The target is the head-tail joining protein from Pseudomonas: MALDFNSLLHGPVARIFGEQGQGAKALPLYTPPGGAAFEVDGVFDSAYVSLELLDGTTSSTLENTFGAALSAFQVKPVQNGMITIPRLGNTYYVRDVQPDGHGWVLLKLIKK

The starting binder is a nanobody, numbered sequentially along its chain: EVQLVESGGGLVQAGGSLRLSCVASGITLSRTLTAWYRQPPGNERDWVATIFKDKTNYADSVKGRFTVSRDNAKNTLYLQMNSLEPEDTATYYCWDARETIWGQGTLVTVSS

The two are predicted to dock like this:
């Protein structure tokens, strides 16, 4: 499938701030459910978020995310795929997939 | 709700300066990758500058003239634009990679 360069709007962000651009020695991997892993560079990030619980109280929890150009995925990323971050020695399940509509996709992650 | 609201655009003569603001609510900018993009009239949206934690980077066309910064107390991203050229005329957008959200844009017109 030919790469559409117009879908690379976020290409500089992924290149500069992705794992490789930040000095990591190995690229992240995406593993589709039941499929073979392939390299996808992107921005791994951790941030605390507030979650409203069923009883109306709130909790603060660490949320891990992986953002990348959607075109960097050989197959569309989906829930229950996996992201491996070699720099951290961790593998995560994809809990949610959020595109921006302009060629970026954010994967919300749960540590394996 | 998560919102990004840009302001500070306007008409300026070549060689002039403007400072754009992007006020965020519902997210904490100090913990996210945030960027400025611009869309010149009749052209595609282009990357301008990014700030992620303590790191910044710029498109070559604006390096040395534009500075991205963040005021954590005000949860506000800034773009200081100096030595403006007519080619800088565009709608400027704030973008957040973690929430995959765009602002509505602020128009900058640079007259020769």
């Amino acid at each position: 499938m030919a790469l559409d360069f117009n879908s690379l709007l976020h290409g500089p962000v992924a290149r500069i701030f992705g794992e490789q651009g930040q000095g990591a020695k190995a690229l992240p991997l995406y593993t589709p459910p039941g499929g073979a892993a392939f390299e996808v560079d992107g921005v791994f990030d951790s941030a605390y978020v507030s979650l409203e619980l069923l009883d109306g109280t709130t909790s603060s929890t660490l949320e891990n995310t992986f953002g990348a150009a959607l075109s960097a995925f050989q197959v569309k990323p989906v829930q229950n795929g996996m992201i491996t971050i070699p720099r951290l020695g961790n593998t995560y399940y994809v809990r949610d997939v959020q595109p921006d509509g302009h060629g970026w996709v954010l994967l919300k992650l749960i540590k394996k | 709700e998560v919102q990004l609201v840009e302001s500070g655009g306007g008409l300026v003569q070549a060689g002039g300066s403007l400072r754009l603001s992007c006020v965020a609510s519902g997210i904490t900018l100090s913990r996210t990758l945030t960027a400025w993009y611009r869309q010149p009239p009749g052209n595609e949206r282009d990357w301008v500058a990014t700030i992620f934690k303590d790191k910044t980077n710029y498109a070559d066309s604006v390096k040395g003239r534009f500075t991205v910064s963040r005021d954590n107390a005000k949860n506000t991203l800034y773009l200081q634009m100096n030595s403006l050229e007519p080619e800088d005329t565009a709608t400027y957008y704030c973008w957040d990679a973690r929430e995959t959200i765009w602002g509505q844009g602020t128009l900058v017109t640079v007259s020769s």

All structures and binding outcomes here are computed predictions, not measurements.

## Candidate 1: F52Y and W95L

Two of the binder's aromatic residues change together. F52, in CDR2, rests on target F17, V43 and D45. W95, in CDR3, lies against target H10, V13 and W104 and hydrogen-bonds to target D100.

With F52Y and W95L, predicted binding drops sharply, so the starting design remains the parent, the sequence on which the next candidate is built. No reliable bound arrangement emerges. Leucine lacks tryptophan's broad ring and hydrogen-bond donor, a plausible cost, but this pair cannot separate the two mutations.

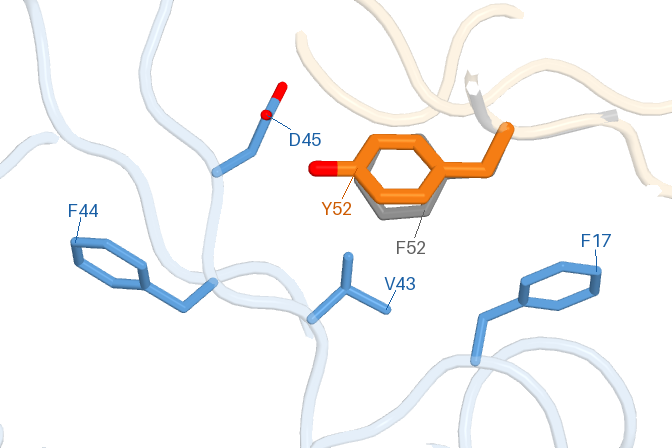
F52Y laid onto the parent's pose near target F17, V43 and D45, with the old side chain gray, the new one orange and target residues blue. In every panel, a dashed line is a polar contact in that particular model; some don't hold up in repeat predictions, and the text doesn't count them.

## Candidate 2: N57H

Binder N57, in CDR2, touches I16 and F17 on a target helix.

Versus the parent, N57H is predicted to bind better, and it is carried forward. The histidine sits against target I16. Its ring may cover this nonpolar surface better than a small polar amide does, although it gains no new partner.

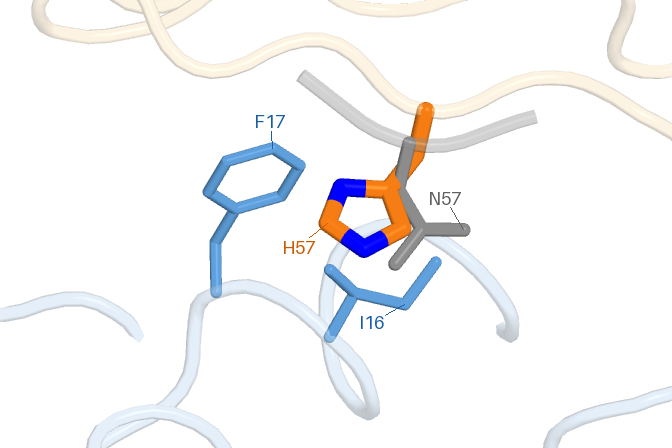
N57H beside target I16 and F17.

## Candidate 3: T32H

Binder T32, in CDR1, has no lasting contact with the target.

The computed result for T32H is much tighter binding, and the mutation joins N57H in the parent. The histidine makes no steady contact either, though binder T100 now reaches target P99. An indirect effect on loop shape is possible, but the contacts do not explain so large a gain.

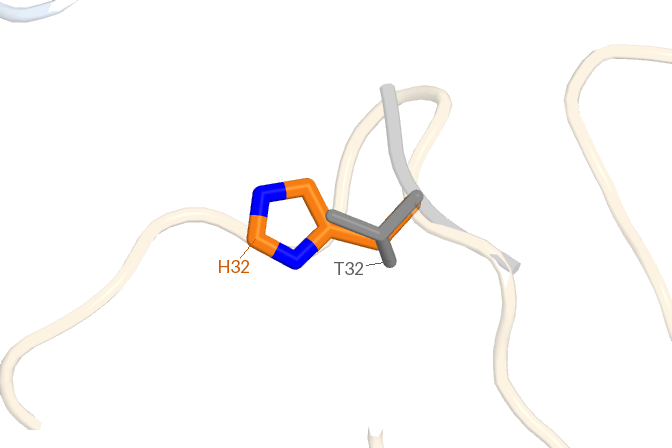
T32H, with no target residue close enough to draw.

## Candidate 4: R98V

Binder R98, in CDR3, forms salt bridges with target D45 and E63. It also touches target A47 and T65, and hydrogen-bonds to T65 and the E63 backbone.

The prediction places R98V far below the parent, and the candidate is dropped. Valine only grazes target Q98 and L106. Binder R31 picks up a salt bridge to target D45, while binder F52 loses touch with that aspartate. In this setting, valine apparently finds too little to replace arginine's polar network.

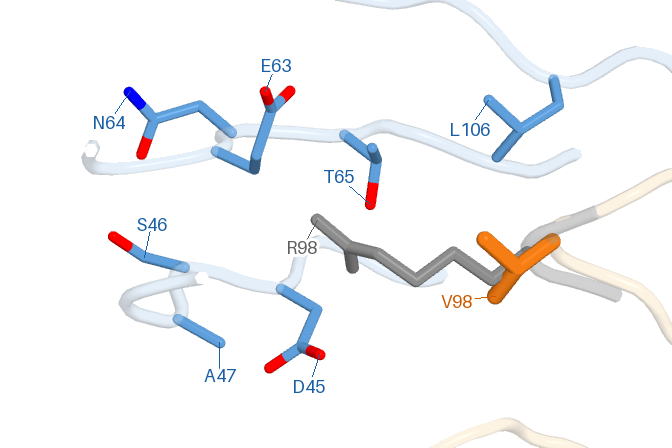
R98V among target D45, A47, E63, T65 and L106.

## Candidate 5: T34L and R98V

R98V returns, again removing the salt bridges to target D45 and E63. It comes with a mutation at binder T34, a CDR1 residue without steady target contact.

With T34L and R98V, predicted binding goes up, and both enter the parent. V98 now settles on target A47 and V49, a good chemical match for valine. Binder H32 hydrogen-bonds to the target Y48 backbone, binder E99 meets target V49, and binder K55 meets target F17, while binder W47 leaves target V13.

Only T34L separates this candidate from the previous one, so it makes the difference when V98 is present. It probably acts within the nanobody, repositioning the loops.

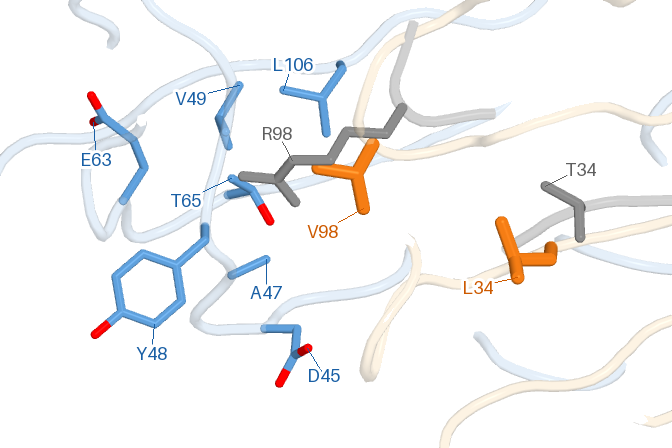
T34L and R98V, with target D45, A47, Y48, V49 and E63.

## Candidate 6: A97P

Binder A97, in CDR3, lies against target W104 and hydrogen-bonds to it through its own backbone.

Compared with the parent, A97P is expected to bind far worse, and it is discarded. The model finds no dependable placement for the binder. Proline restricts the backbone and removes its NH group, which may disrupt the close fit against target W104.

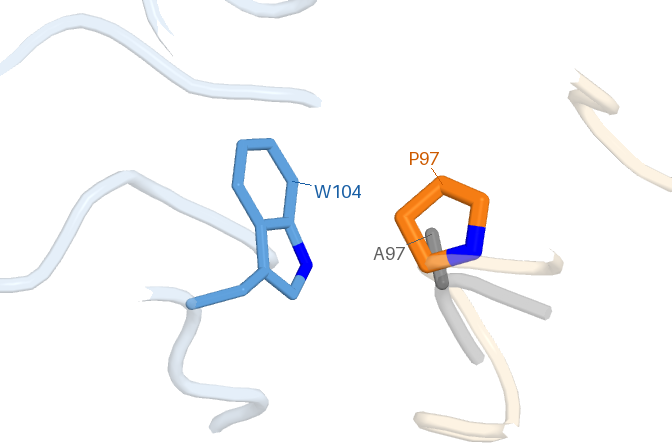
A97P beside target W104.

## Candidate 7: E99H and T100S

In CDR3, binder E99 touches target V49 and S50, hydrogen-bonds to the side chain and backbone of S50, and uses its own backbone to bond to target Q98. Binder T100 hydrogen-bonds to target Q98 and lies along target Q98, P99 and D100.

Much weaker binding is computed for E99H with T100S, and neither is kept. H99 retains only target V49, while S100 bonds to the target Q98 backbone and touches target L106. Binder Y37 also loses its bond to the target L9 backbone. Losing the bonds to target S50 may matter, but either mutation could be responsible.

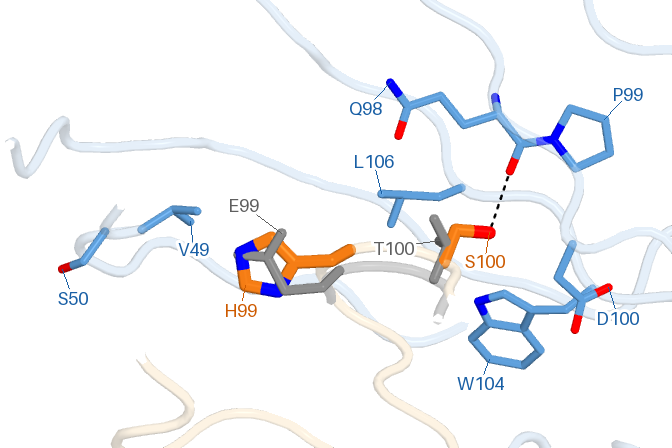
E99H and T100S with target V49, S50, Q98, P99, D100 and L106.

## Candidate 8: E99L

Binder E99, the partner of target V49, S50 and Q98, now changes alone to a nonpolar leucine.

E99L ranks below the parent in the prediction, so glutamate stays. The backbone bond to target Q98 survives, but the contacts with target V49 and S50 disappear, and binder V98 leaves target A47. Leucine's side chain cannot accept hydrogen bonds, which likely explains the loss at target S50.

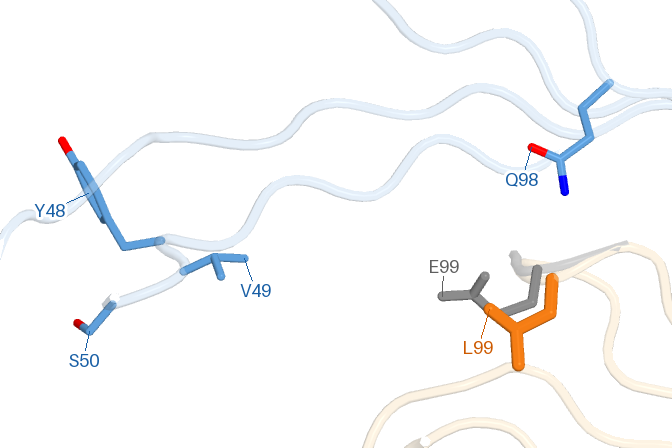
E99L near target Y48, V49, S50 and Q98.

## Candidate 9: A97L

Binder A97 presents just a methyl group to target W104, and leucine enlarges it to a branched hydrocarbon.

With A97L, modelled binding falls steeply, and the parent is unchanged. Leucine touches target V43 and W104, but the backbone bond to W104 is gone. Binder L33 also loses target V43, and binder T100 loses target P99. The extra bulk seems to gain its contact by displacing its neighbors.

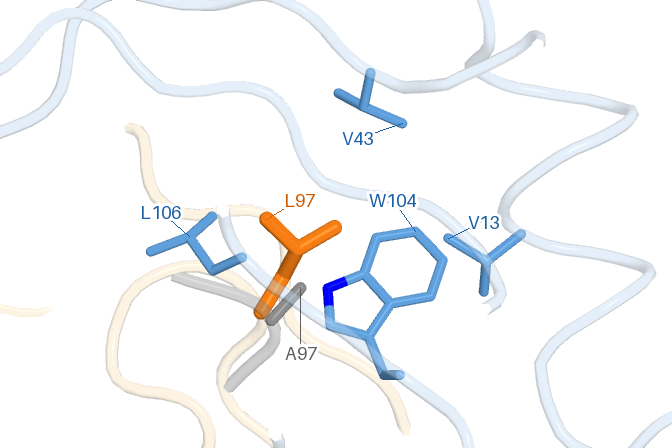
A97L among target V13, V43, W104 and L106.

## Candidate 10: K55I

Binder K55, in CDR2, leans on target F17 and hydrogen-bonds to target Q22.

Versus the parent, K55I is predicted to bind about equally well, and it is not adopted. Isoleucine keeps the contact with target F17 and gives up the hydrogen bond. That bond may be worth little, as is common where water can take its place.

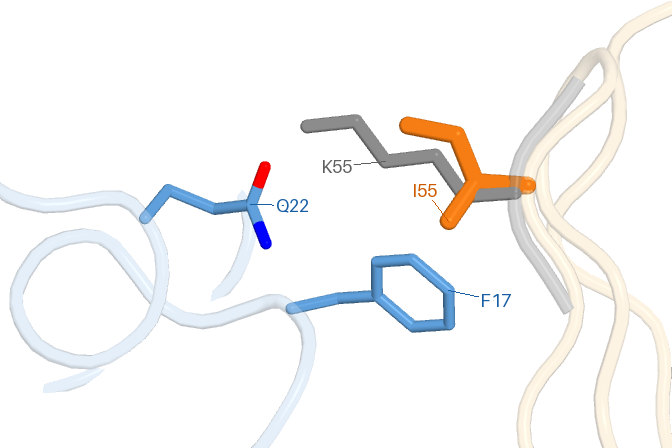
K55I beside target F17 and Q22.

## Candidate 11: R31K

Binder R31, in CDR1, only brushes target D45 in this parent. Lysine preserves its positive charge.

The calculation for R31K gives much weaker binding, so arginine stays. Lysine has no stable target contact, and nearby interactions vanish: binder H32 with the target Y48 backbone, binder V98 with target A47, and binder E99 with target V49. Arginine may help organize the loops that face this target strand.

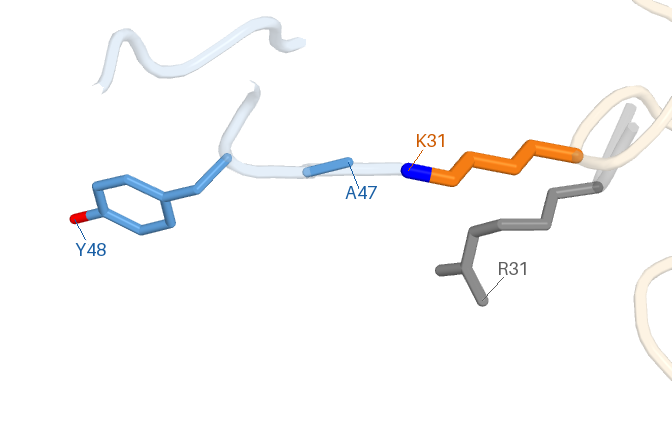
R31K near target A47 and Y48.

## Candidate 12: F52Y

Binder F52, on target F17, V43 and D45, gains a hydroxyl group, this time with no accompanying mutation.

The model places F52Y below the parent, and it is set aside. Tyrosine keeps target F17 and V43 and hydrogen-bonds to target D45. However, binder H32, K55 and V98 lose target Y48, F17 and A47, respectively. Accommodating the hydroxyl may shift the binder enough to outweigh the new bond.

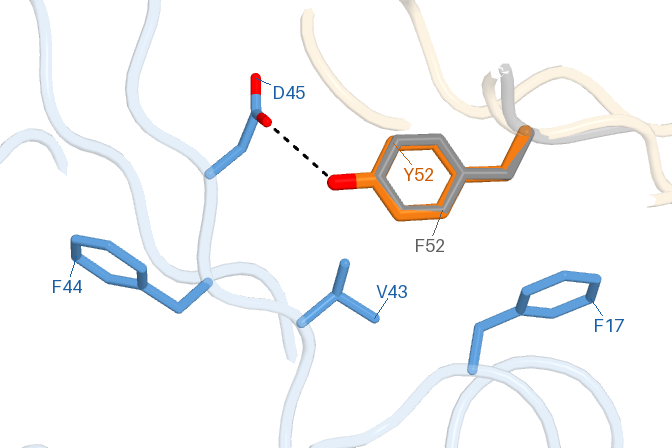
F52Y with target F17, V43, F44 and D45.

## Candidate 13: V98L and E99P

Binder V98 sits on target A47 and V49, while its neighbor E99 touches target V49 and bonds to target S50 and Q98.

With V98L and E99P, expected binding goes down sharply, and the pair is dropped. L98 moves to target T65 and L106, and the proline holds no target contact. Hydrogen bonds from binder H32, Y37 and A97 also disappear. CDR3 appears to slip off the target strand, though this candidate cannot apportion the blame.

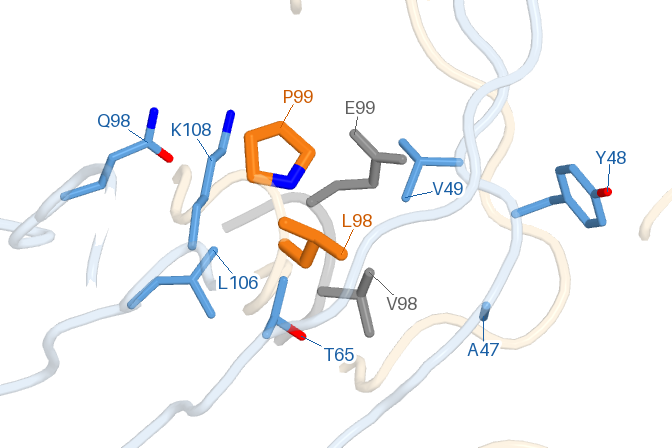
V98L and E99P with target A47, V49, T65, Q98 and L106.

## Candidate 14: G26S and T100A

Binder G26, in CDR1, makes only glancing contact with target T58. Binder T100 bonds to target Q98 and lies along target Q98, P99 and D100.

Computed binding for G26S with T100A is far weaker, and neither is retained. S26 skims target S50 and E52, while A100 touches target D100 and L106 without the bond to Q98. Binder E44 gains a bond to target N6, but binder K53 loses a salt bridge to target D45, among other shifts. Removing threonine's hydroxyl is a plausible cause, as is losing glycine's flexibility.

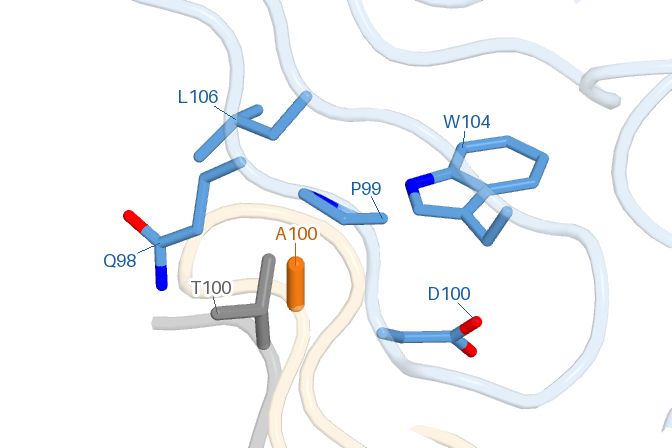
T100A near target Q98, P99, D100 and L106.

## Candidate 15: L33S

Binder L33, in CDR1, nestles among target V13, F17 and V43.

L33S falls far below the parent in predicted binding, so leucine stays. The complex cannot be modelled with confidence. A small polar serine probably leaves this hydrophobic patch poorly filled.

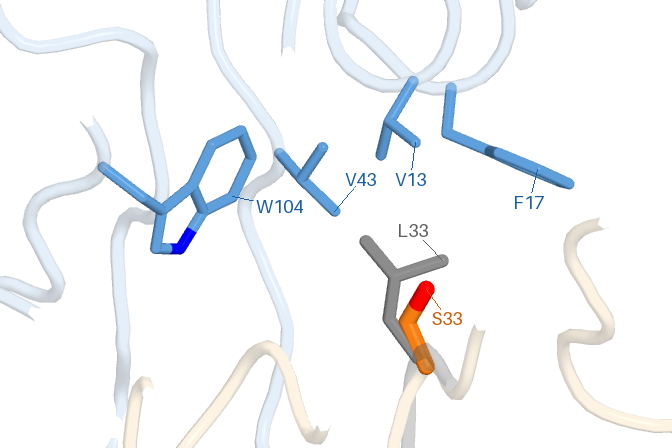
L33S laid onto the parent's pose, with target V13, F17, V43 and W104.

## Candidate 16: E99P

Proline alone now replaces binder E99, which contacts target V49, S50 and Q98.

With E99P, predicted binding goes down, and the parent stands. Proline only grazes target L106, which binder V98 now touches as well, and binder H32, Y37 and A97 again lose hydrogen bonds. As with leucine, the missing carboxylate is a likely cost. The drop is smaller than in candidate 13, suggesting that V98L adds harm there.

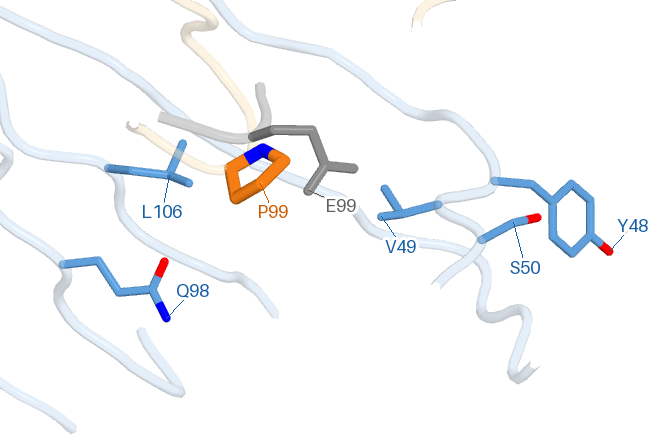
E99P near target V49, S50, Q98 and L106.

## Candidate 17: A97S

Serine adds a hydroxyl to binder A97, which touches and hydrogen-bonds to target W104.

Against the parent, A97S is predicted to bind far worse, and it is rejected. Both interactions with target W104 persist, but binder H32, K55 and V98 lose target Y48, F17 and A47, respectively. The local contacts do not explain the size of the drop. Taken with proline and leucine, serine suggests a snug site with little tolerance for anything beyond a methyl group.

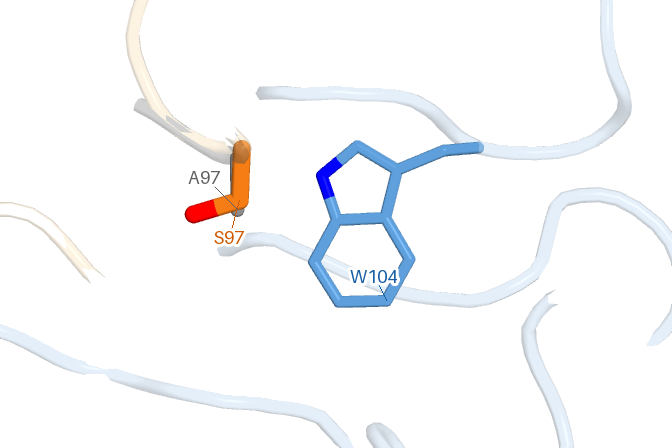
A97S beside target W104.

## Candidate 18: F52W and T100F

Both mutations add bulk to the binder: at F52, against target F17, V43 and D45, and at T100, against target Q98, P99 and D100.

The computation gives much weaker binding for F52W with T100F, and the pair is discarded. No trustworthy complex is available to inspect. Either ring could crowd the interface, and phenylalanine cannot reproduce threonine's side-chain bond to target Q98.

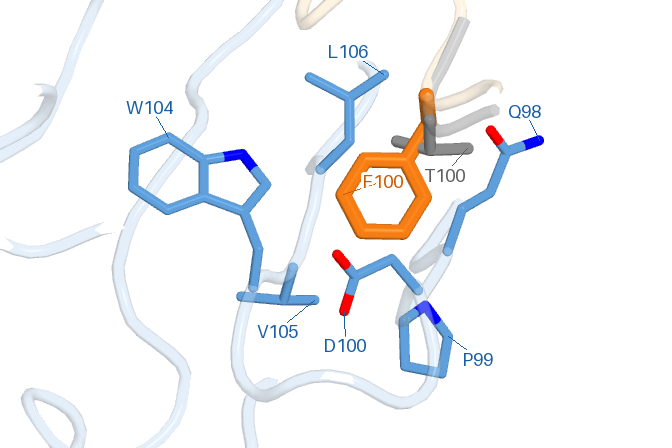
T100F with target Q98, P99, D100, W104 and L106.

## Candidate 19: F52W

Tryptophan alone replaces binder F52 over target F17, V43 and D45.

The prediction puts F52W about level with the parent, which is retained. Tryptophan keeps those partners, reaches target Q22 and hydrogen-bonds to target D45, while binder K55 shifts from target F17 to lie against Q22. This site apparently has room for a larger ring, which points to T100F, alone or in combination, as the problem in candidate 18.

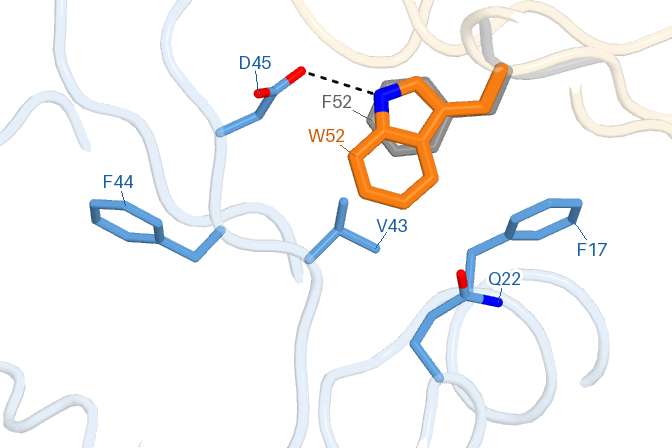
F52W with target F17, Q22, V43 and D45.

## What the target wants

The best design carries T32H, T34L, N57H and R98V. Its interface is modelled with confidence, and it is predicted to bind far better than the start.

Final sequence: EVQLVESGGGLVQAGGSLRLSCVASGITLSRHLLAWYRQPPGNERDWVATIFKDKTHYADSVKGRFTVSRDNAKNTLYLQMNSLEPEDTATYYCWDAVETIWGQGTLVTVSS

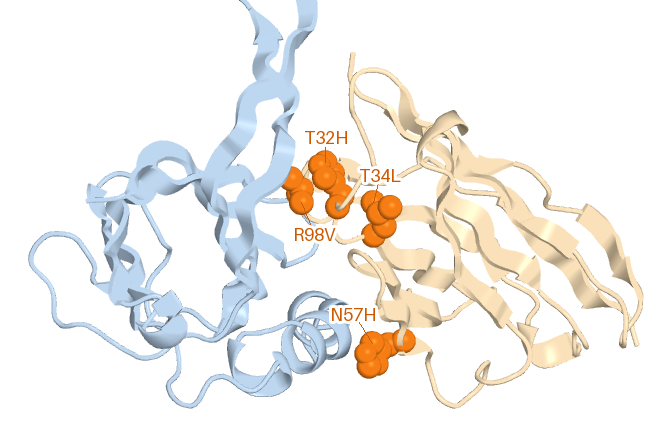
The whole final complex, with the target pale blue, the binder pale orange and the side chains that differ from the start as orange spheres.

The predictions favor hydrophobic cover for target V13, I16, F17 and V43. On the binder, that means leucine at 33, phenylalanine or tryptophan at 52, and a histidine ring alongside at 57. Position 55 accepts lysine or isoleucine. Binder Y37, R45, W47, W95 and W102 cover the target's helical stretch from L9 to I16, and the last two also bond to target D100, although none of these is tested alone.

In CDR3, the predictions favor alanine at 97 against target W104 and glutamate at 99 to hydrogen-bond with target S50. Threonine at 100 appears suited to target Q98, though it is only ever changed in pairs. Valine at 98 suits target A47 and V49 when binder L34 accompanies it; with T34, arginine fares far better. Binder R31 and H32 also matter more than their sparse contacts suggest, probably by supporting the loops.

The predictions disfavor serine at binder position 33, proline, bulk or a hydroxyl at 97, and leucine or proline at 99. Even the conservative R31K and F52Y weaken predicted binding, so a preserved charge or a new hydrogen bond has to be weighed against the contacts lost around it.